# Fitting a helical minibinder to a bacterial glyoxalase-family protein

A surface that mixes aromatic rings with acidic groups poses a double problem: a binder must cover the rings while giving nearby carboxylates polar partners or access to water. The target here, a bacterial glyoxalase/bleomycin resistance protein/dioxygenase, offered such a surface across its strands and loops. All structures and effects reported below were computed, not measured.

Target sequence: MKHILALVLSLFIASTSANNLGEIKDETTEMTQHNKINYIEIPAKNIEATKAFFSEVFDWSFVDYGPDYCSFGGQGVDGGFFKSELVVSTQNGSPLIVLYSNSLEETQAKIEKSGGKTIKPIFSFPGGRRFHFSDPSGNEFAVWSE

Starting binder, 89 residues: NPISKATVFRRIDALQALLQKMAREVKDATRRKRIKTALHVAARLEMELEATDDPAEIRRIADQVRGVVERIAADNPEYRDELYAVLNQ

Computed backbone of the complex, before any changes:
């Protein structure tokens, strides 16, 4: 439920309070909702290399569940990396995870420096630009921007 | 000394039962979320265990069960003894 009433009241009191939004609406919510995508699992050949890559490039944070599983949250959907030799790609029919970036060129350069590899260079489409990369395990992702 | 597949199944079963109890009892949202994640991990470990008879894989899965116990015990000190008791199954 959007807090429309709270926003209207805030505007009425208006003189002060953009700052009160943090207290009331730390809406980093990972709400469980019926029939919505709730959790994703991604293979990784090396858990620590994967954590380092996504931390360095995208500022992701992780919780370890033993040496062969780590979870992430607050990235639009919760998920985990599990140790496996499997690799996901659009070529094998796997879902494609598409990240957003304010600057594709900067993100692409960070990916290349951190152990990822561009597999489709930046291309344009109506509404934006996109490229595809592989993570250190070879898993395919994309990044888009306006 | 090789750990048996049956022992690891018993440990996963005990872990799952305890995690379900904890998910009902723990009210802190962050702690409860990590408990629910641990249930996803345990479900995956159970599937992996069903799929293998390789002693090296069975040992790896047992080590992962220990890792889950350690994570959840660190987050929930009041359950530490119960959690570590899982490893004695």
């Amino acid at each position: 439920m959007k807090h429309i009433l709270a926003l209207v009241l805030s505007l009425f009191i208006a003189s002060t309070s953009a700052n009160n939004l943090g207290e009331i609406k730390d809406e980093t919510t990972e709400m469980t909702q019926h029939n919505k995508i709730n959790y994703i699992e991604i293979p990784a050949k090396n858990i620590e290399a994967t954590k380092a890559f996504f931390s360095e490039v995208f500022d992701w944070s992780f919780v370890d569940y033993g040496p062969d599983y780590c979870s992430f949250g607050g990235q639009g959907v919760d998920g985990g990396f599990f140790k496996s030799e499997l690799v996901v790609s659009t070529q094998n029919g796997s879902p494609l995870i598409v990240l957003y970036s304010n600057s594709l060129e900067e993100t692409q350069a960070k990916i290349e420096k951190s152990g990822g590899k561009t597999i489709k260079p930046i291309f344009s489409f109506p509404g934006g630009r996109r490229f595809h990369f592989s993570d250190p395990s070879g898993n395919e992702f994309a990044v888009w921007s306006e | 000394n090789p750990i048996s597949k049956a022992t690891v199944f018993r440990r996963i079963d005990a872990l799952q039962a305890l995690l379900q109890k904890m998910a009902r009892e723990v009210k802190d949202a962050t702690r409860r979320k990590r408990i629910k994640t641990a249930l996803h991990v345990a479900a995956r470990l159970e599937m992996e265990l069903e799929a293998t008879d390789d002693p090296a894989e069975i040992r790896r899965i047992a080590d992962q069960v220990r890792g889950v116990v350690e994570r959840i015990a660190a987050d929930n000190p009041e359950y530490r003894d119960e959690l570590y008791a899982v490893l004695n199954q």

From binder helix 2, Arg34 touched target Val63 and hydrogen-bonded to the backbone of target Tyr65. Binder Thr37, Ala38 and Val41 also lay against Tyr65, and His40 met target Tyr39. From helix 3, binder Gln64 and Arg71 hydrogen-bonded to the target's backbone. Binder Lys33, Arg44 and Arg60 formed salt bridges with target Asp78, Glu41 and Asp68, respectively.

Substitutions always refer to the binder. Each design was made from, and compared with, the best one so far, called the baseline.

## Around target Val63 and Tyr65

With R34M+T37I+Q64R, the binder's predicted hold on the target loosened sharply. No reliable arrangement of the complex emerged. Binder Gln64 had hydrogen-bonded to the backbone of target Tyr65 and Asp68, and a longer arginine may have fitted poorly there, although the two nonpolar replacements on helix 2 could also have contributed.

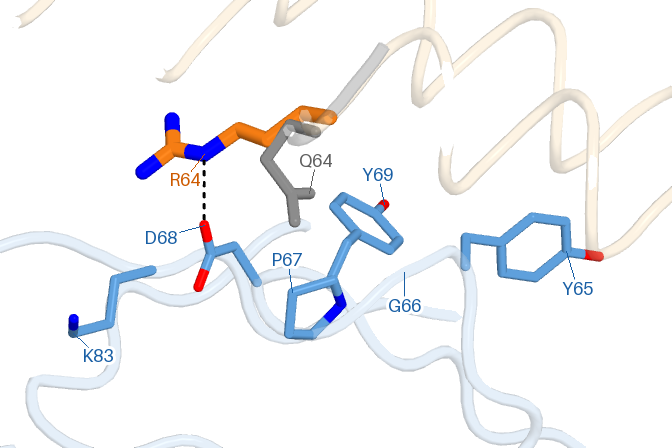
Q64R near target Tyr65, Gly66 and Asp68, with the old side chain gray, the new one orange and target residues blue. Only one of the repeated predictions is pictured each time, with dashes for its possible hydrogen bonds; the description keeps to bonds found in a majority of the models.

The design R34Q+R71L+I72T had far lower predicted affinity than the baseline. Its placement was uncertain. Leucine could not reproduce a side-chain hydrogen bond from binder Arg71 to the backbone of target Asp64, while binder Ile72 had only grazed target Tyr65. Replacing both arginines also removed positive charge facing an acidic surface.

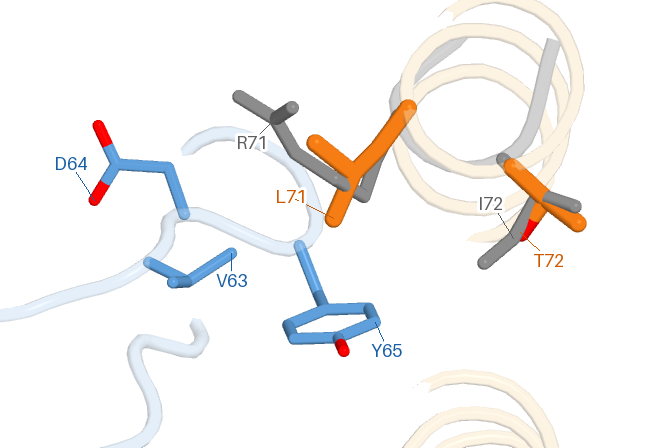
R71L+I72T beside target Val63, Asp64 and Tyr65.

For R34K+V41D, the calculation gave much weaker binding. The model could not settle on a binding mode. Lysine preserved the charge at binder position 34, but aspartate put a carboxylate where valine had touched target Tyr65 and Tyr69, near target Glu41. Desolvation and repulsion were plausible costs.

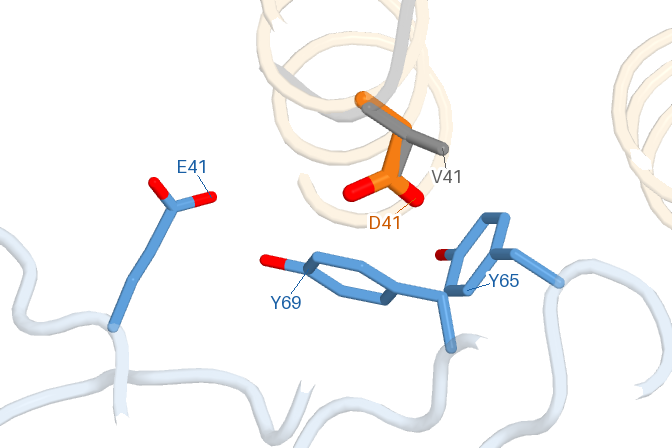
V41D, overlaid on the baseline pose, with target Glu41, Tyr65 and Tyr69.

When T37A+V68A+R71F was introduced, predicted binding was greatly weakened. Binder Ala37 still met target Tyr65, and Ala68, like the valine, only brushed it. Binder Phe71 covered target Val63 and Tyr65 but lacked the hydrogen bond to Asp64. Binder Ile72 gained contact with Tyr65 while Arg34 lost Val63, so the packing had been redistributed.

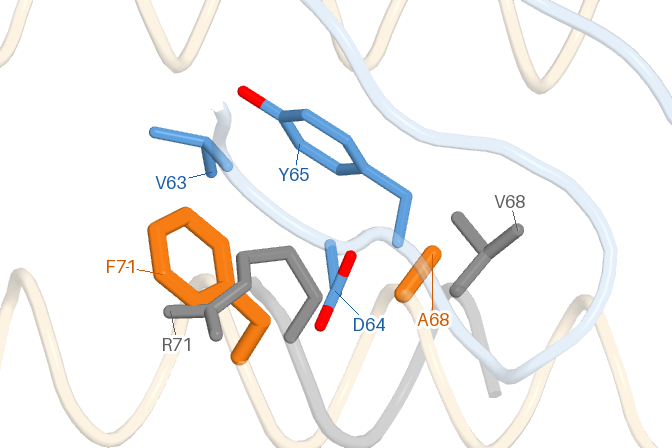
R71F+V68A near target Val63, Asp64 and Tyr65.

With R34H+R71H, the modelled hold became much looser. Binder His34 retained the backbone hydrogen bond to target Tyr65 but lost Val63. Binder His71 touched both, yet no longer bonded to target Asp64, and binder Val68 gained contact with Tyr65. Exchanging two cations for largely neutral rings may have mattered too.

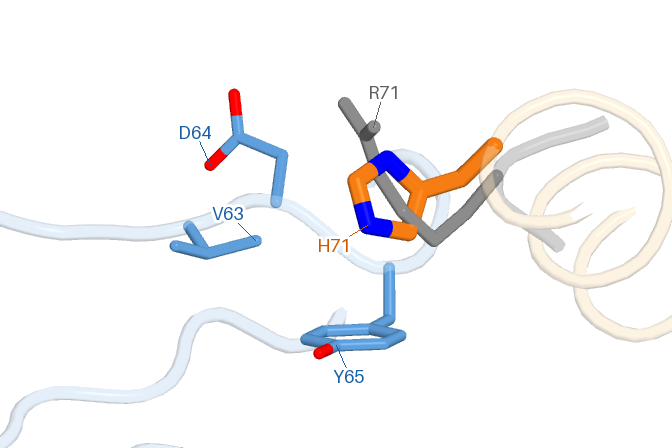
R71H beside target Val63, Asp64 and Tyr65.

## Target Glu41, Asp68 and their neighbors

The design V41L+R44Y+R60Q had much lower predicted affinity. It yielded no dependable complex. Neither tyrosine nor glutamine could restore the salt bridges to target Glu41 and Asp68, and leucine needed more room against target Tyr65 and Tyr69.

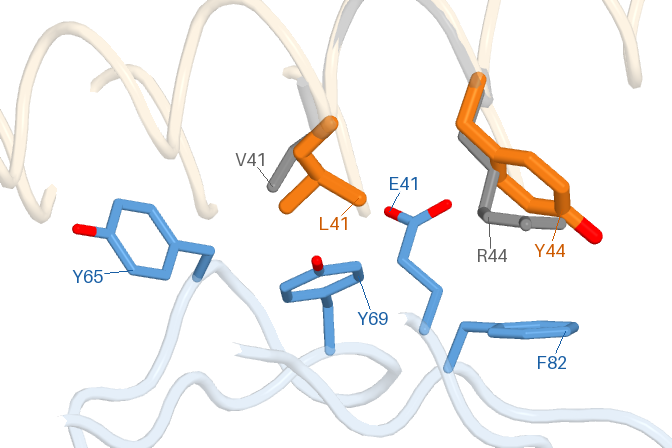
R44Y+V41L, overlaid on the baseline pose, with target Glu41, Tyr65, Tyr69 and Phe82.

Computed binding for R34F+R44L+Q64N was far weaker. The binder's position was unresolved. Its Leu44 might have suited target Phe82 but could not pair with target Glu41. Asparagine kept the amide of binder Gln64 on a shorter arm, perhaps too short to reach the target's backbone.

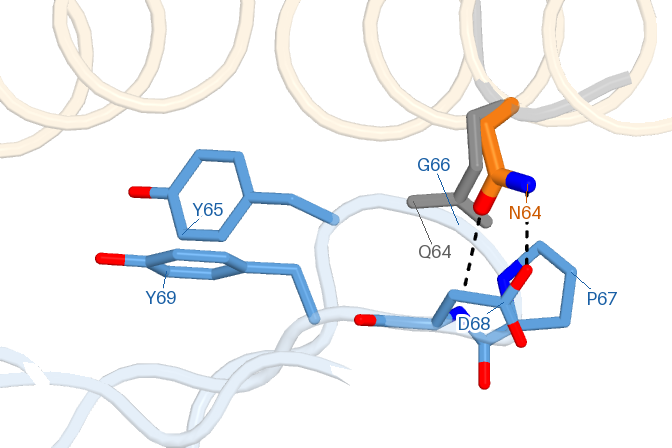
Q64N beside the target segment from Tyr65 to Tyr69.

Introducing V41F+R44L severely weakened predicted binding. Again, no trustworthy structure resulted. Binder Arg44 had supplied both charge for target Glu41 and packing for Phe82, whereas leucine could offer only packing. Phenylalanine may also have crowded target Tyr65 and Tyr69.

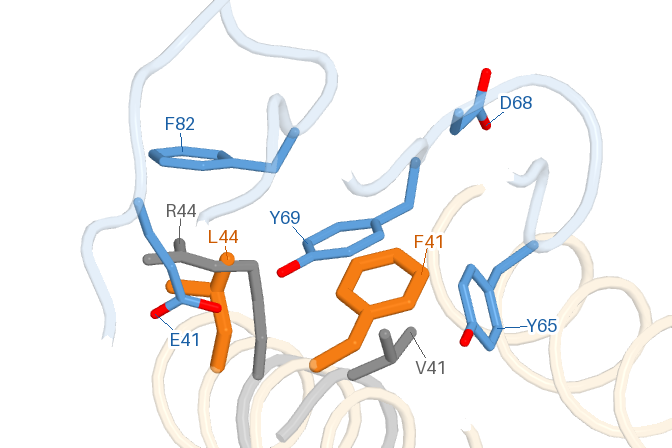
V41F+R44L with target Glu41, Tyr65, Tyr69 and Phe82.

With K33E+R34W+R44Y, the predicted hold slackened drastically. The new contacts could not be established. Glutamate reversed the charge that had paired with target Asp78, tryptophan added bulk near target Val63, and tyrosine removed the cation facing target Glu41.

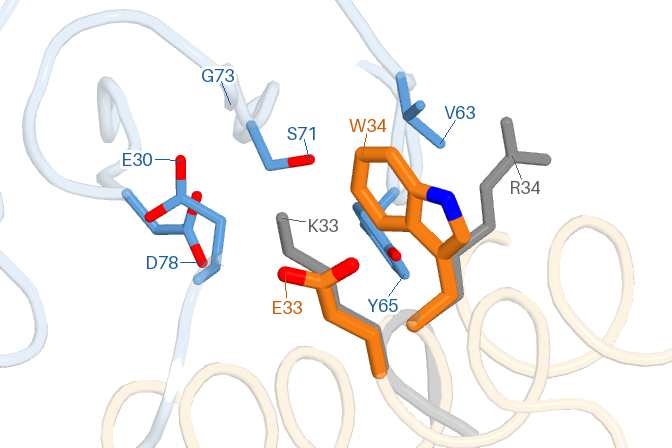
K33E+R34W, overlaid on the baseline pose, with target Val63, Tyr65 and Asp78.

The design V41K+R44E+Q64N fell far below the baseline in predicted affinity. Its docking was uncertain. Binder Glu44 would have faced the like charge of target Glu41, Lys41 brought charge to an aromatic patch, and Asn64 shortened a hydrogen-bonding arm.

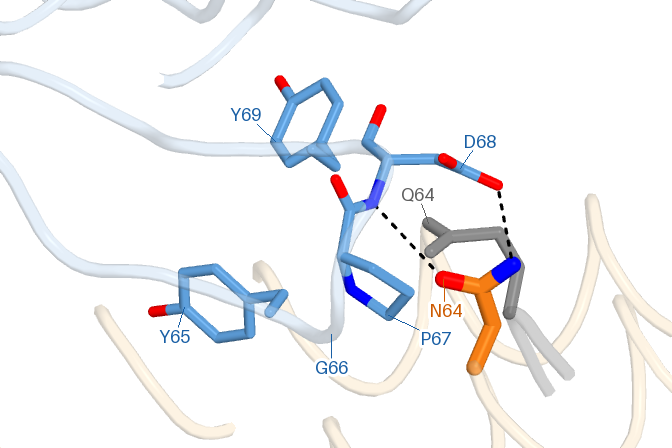
Q64N near target Tyr65, Gly66 and Asp68.

For R34V+Q64I+R71F, computed binding was much weaker. No convincing complex was obtained. All three original residues had hydrogen-bonded to the target segment from Asp64 to Asp68, and their nonpolar replacements may have left its backbone without partners. The starting design remained the baseline.

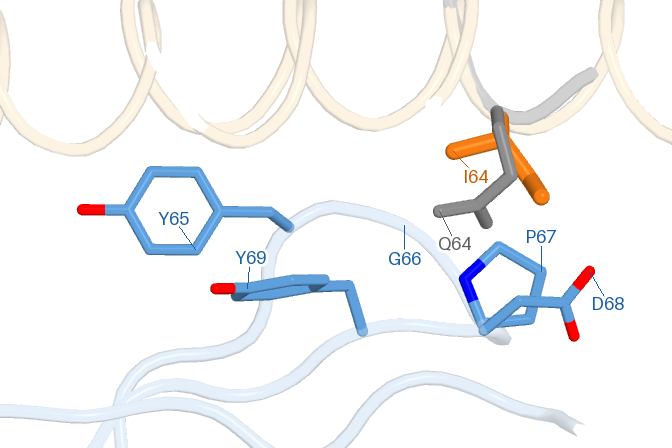
Q64I, overlaid on the baseline pose, with target Tyr65, Gly66 and Asp68.

## Between target Tyr39 and Tyr65

When K27R+A38G was introduced, predicted binding improved. Binder position 27, in a loop, made no persistent target contact before or after. Gly38 only grazed target Tyr65, where alanine had rested against it, while binder Val68 now met that ring more fully. Removing a methyl group may have let the ring settle between the helices, but neither substitution was tested alone. Both entered the baseline.

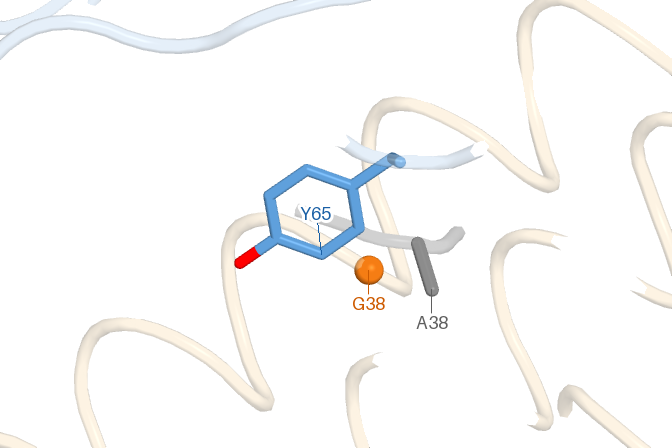
A38G beside target Tyr65.

With H40Y+V41A+V68A, the predicted hold loosened. Binder Tyr40 kept contact with target Tyr39 and added a hydrogen bond to target Asn38, while binder Gln64 gained target Pro67. However, binder Ala41 offered less surface to target Tyr65 and Tyr69, and Ala68 only skimmed Tyr65. Thinner packing probably outweighed the gains, and the design was not retained.

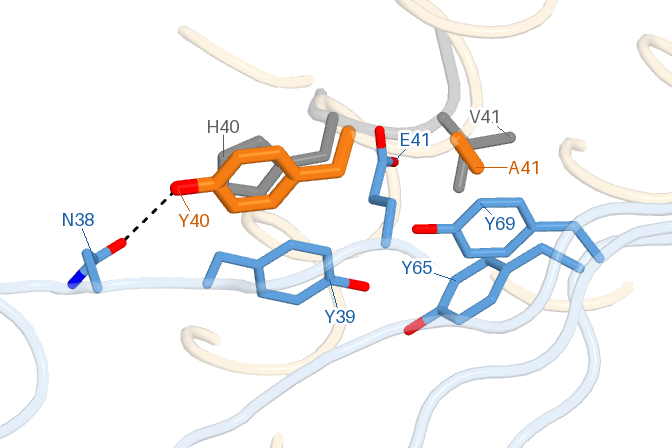
H40Y+V41A with target Asn38, Tyr39, Tyr65 and Tyr69.

The design R34H+T37Y+R71K had higher predicted affinity and became the baseline. Where binder Thr37 had touched only target Tyr65, Tyr37 also reached target Tyr39, Ser71 and Asp78, hydrogen-bonding to the last. A ring tipped with a hydroxyl suited this mixed aromatic and acidic patch. Binder His34 and Lys71 both kept contact with target Val63, His34 retaining the backbone hydrogen bond to Tyr65 and Lys71 the packing against it.

The binder shifted, and its salt bridge from Lys33 to target Asp78 and its hydrogen bond to target Asp64 disappeared. Neither was therefore indispensable. R34H had also appeared in a much poorer design, a reminder that a substitution cannot be judged apart from its companions.

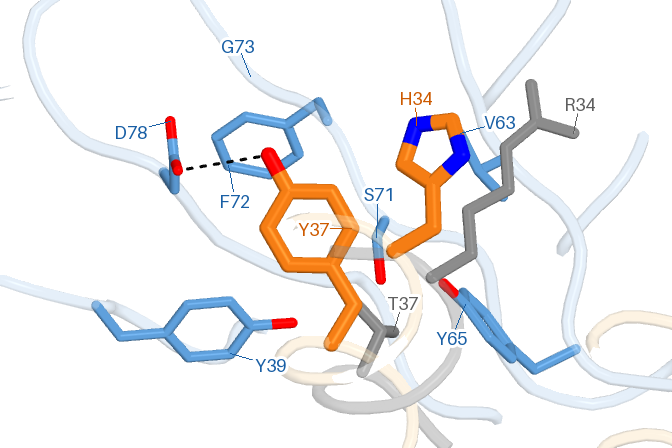
T37Y+R34H with target Tyr39, Val63, Tyr65, Ser71 and Asp78.

Computed binding for R24W+H34F+Y37Q was far weaker. Binder Phe34 preserved the histidine's contacts, and Trp24, in helix 1, lost only a glancing touch with target Ile4. Binder Gln37 hydrogen-bonded to target Tyr65 and Ser71 but relinquished Tyr39 and Asp78, and the returning salt bridge from binder Lys33 did not rescue the design. This supported, without isolating, a role for the broad ring of Tyr37.

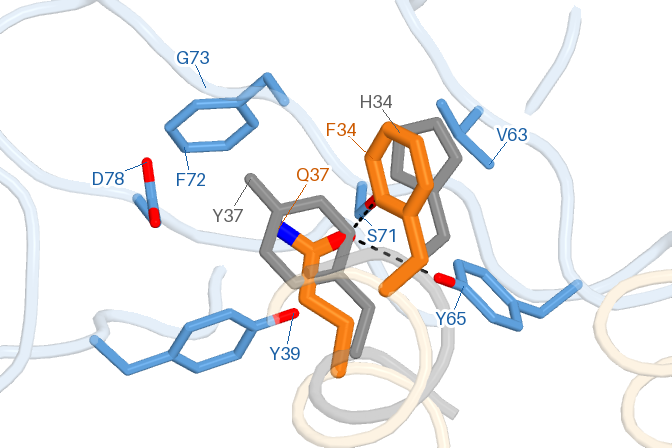
Y37Q+H34F with target Tyr39, Val63, Tyr65, Ser71 and Asp78.

Introducing G38M+V41F+K71L greatly weakened predicted binding. The complex could not be modelled reliably. Methionine and phenylalanine both added bulk around target Tyr65, suggesting crowding, while leucine removed the positive charge of binder Lys71 near target Asp64.

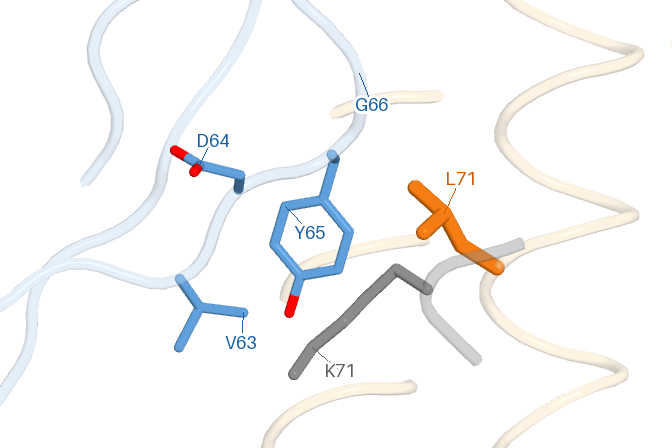
K71L near target Val63, Asp64 and Tyr65.

## Outside the contact surface

With Q20E+E70D+R80K, the predicted hold tightened, and the substitutions were kept. These binder positions, in helices 1, 3 and 4, had no lasting target contact in either form. The binder's placement shifted, but direct contacts did not explain the gain.

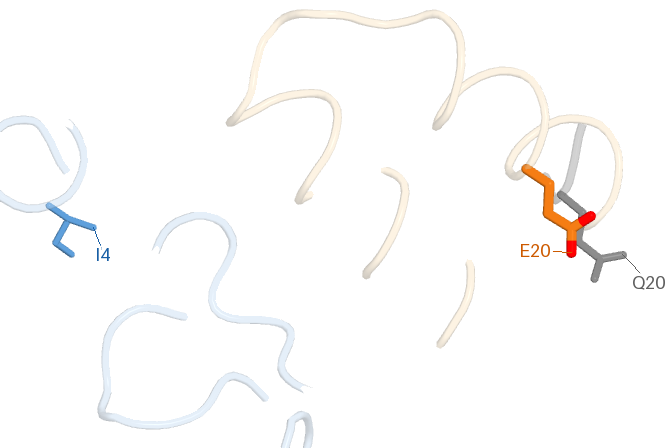
Q20E with target Ile4.

## What the target asks of a binder

The best design combined K27R+A38G, R34H+T37Y+R71K and Q20E+E70D+R80K. Its interface was confidently modelled, and its predicted binding far exceeded that of the start.

Final sequence: NPISKATVFRRIDALQALLEKMAREVRDATRRKHIKYGLHVAARLEMELEATDDPAEIRRIADQVRGVVDKIAADNPEYKDELYAVLNQ

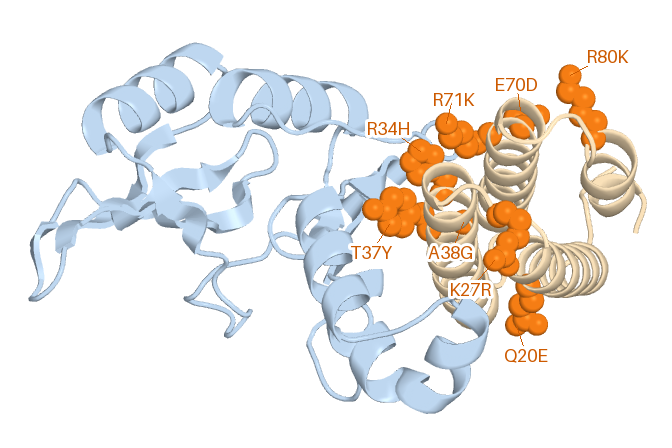
The final complex, with the target pale blue, the binder pale orange and side chains differing from the start as orange spheres.

The predictions favored a close fit around target Tyr65. On the binder, that meant glycine at 38, compact valines at 41 and 68, and tyrosine at 37 reaching toward target Tyr39 and Asp78. Binder His34 and Lys71 covered target Val63, and His40 met target Tyr39.

They also favored keeping polar anchors around this core: binder Arg44 for target Glu41 and the rings of Tyr69 and Phe82, Arg60 for target Asp68, and Gln64 for the backbone of target Tyr65 and Asp68.

Designs fared worse when they replaced those anchors, put bulk or charge at binder position 41, trimmed the valines to alanine, or placed leucine or a ring at binder position 71. Because substitutions always came in groups, these are patterns to follow in combination, and the contribution of any single residue remains an inference.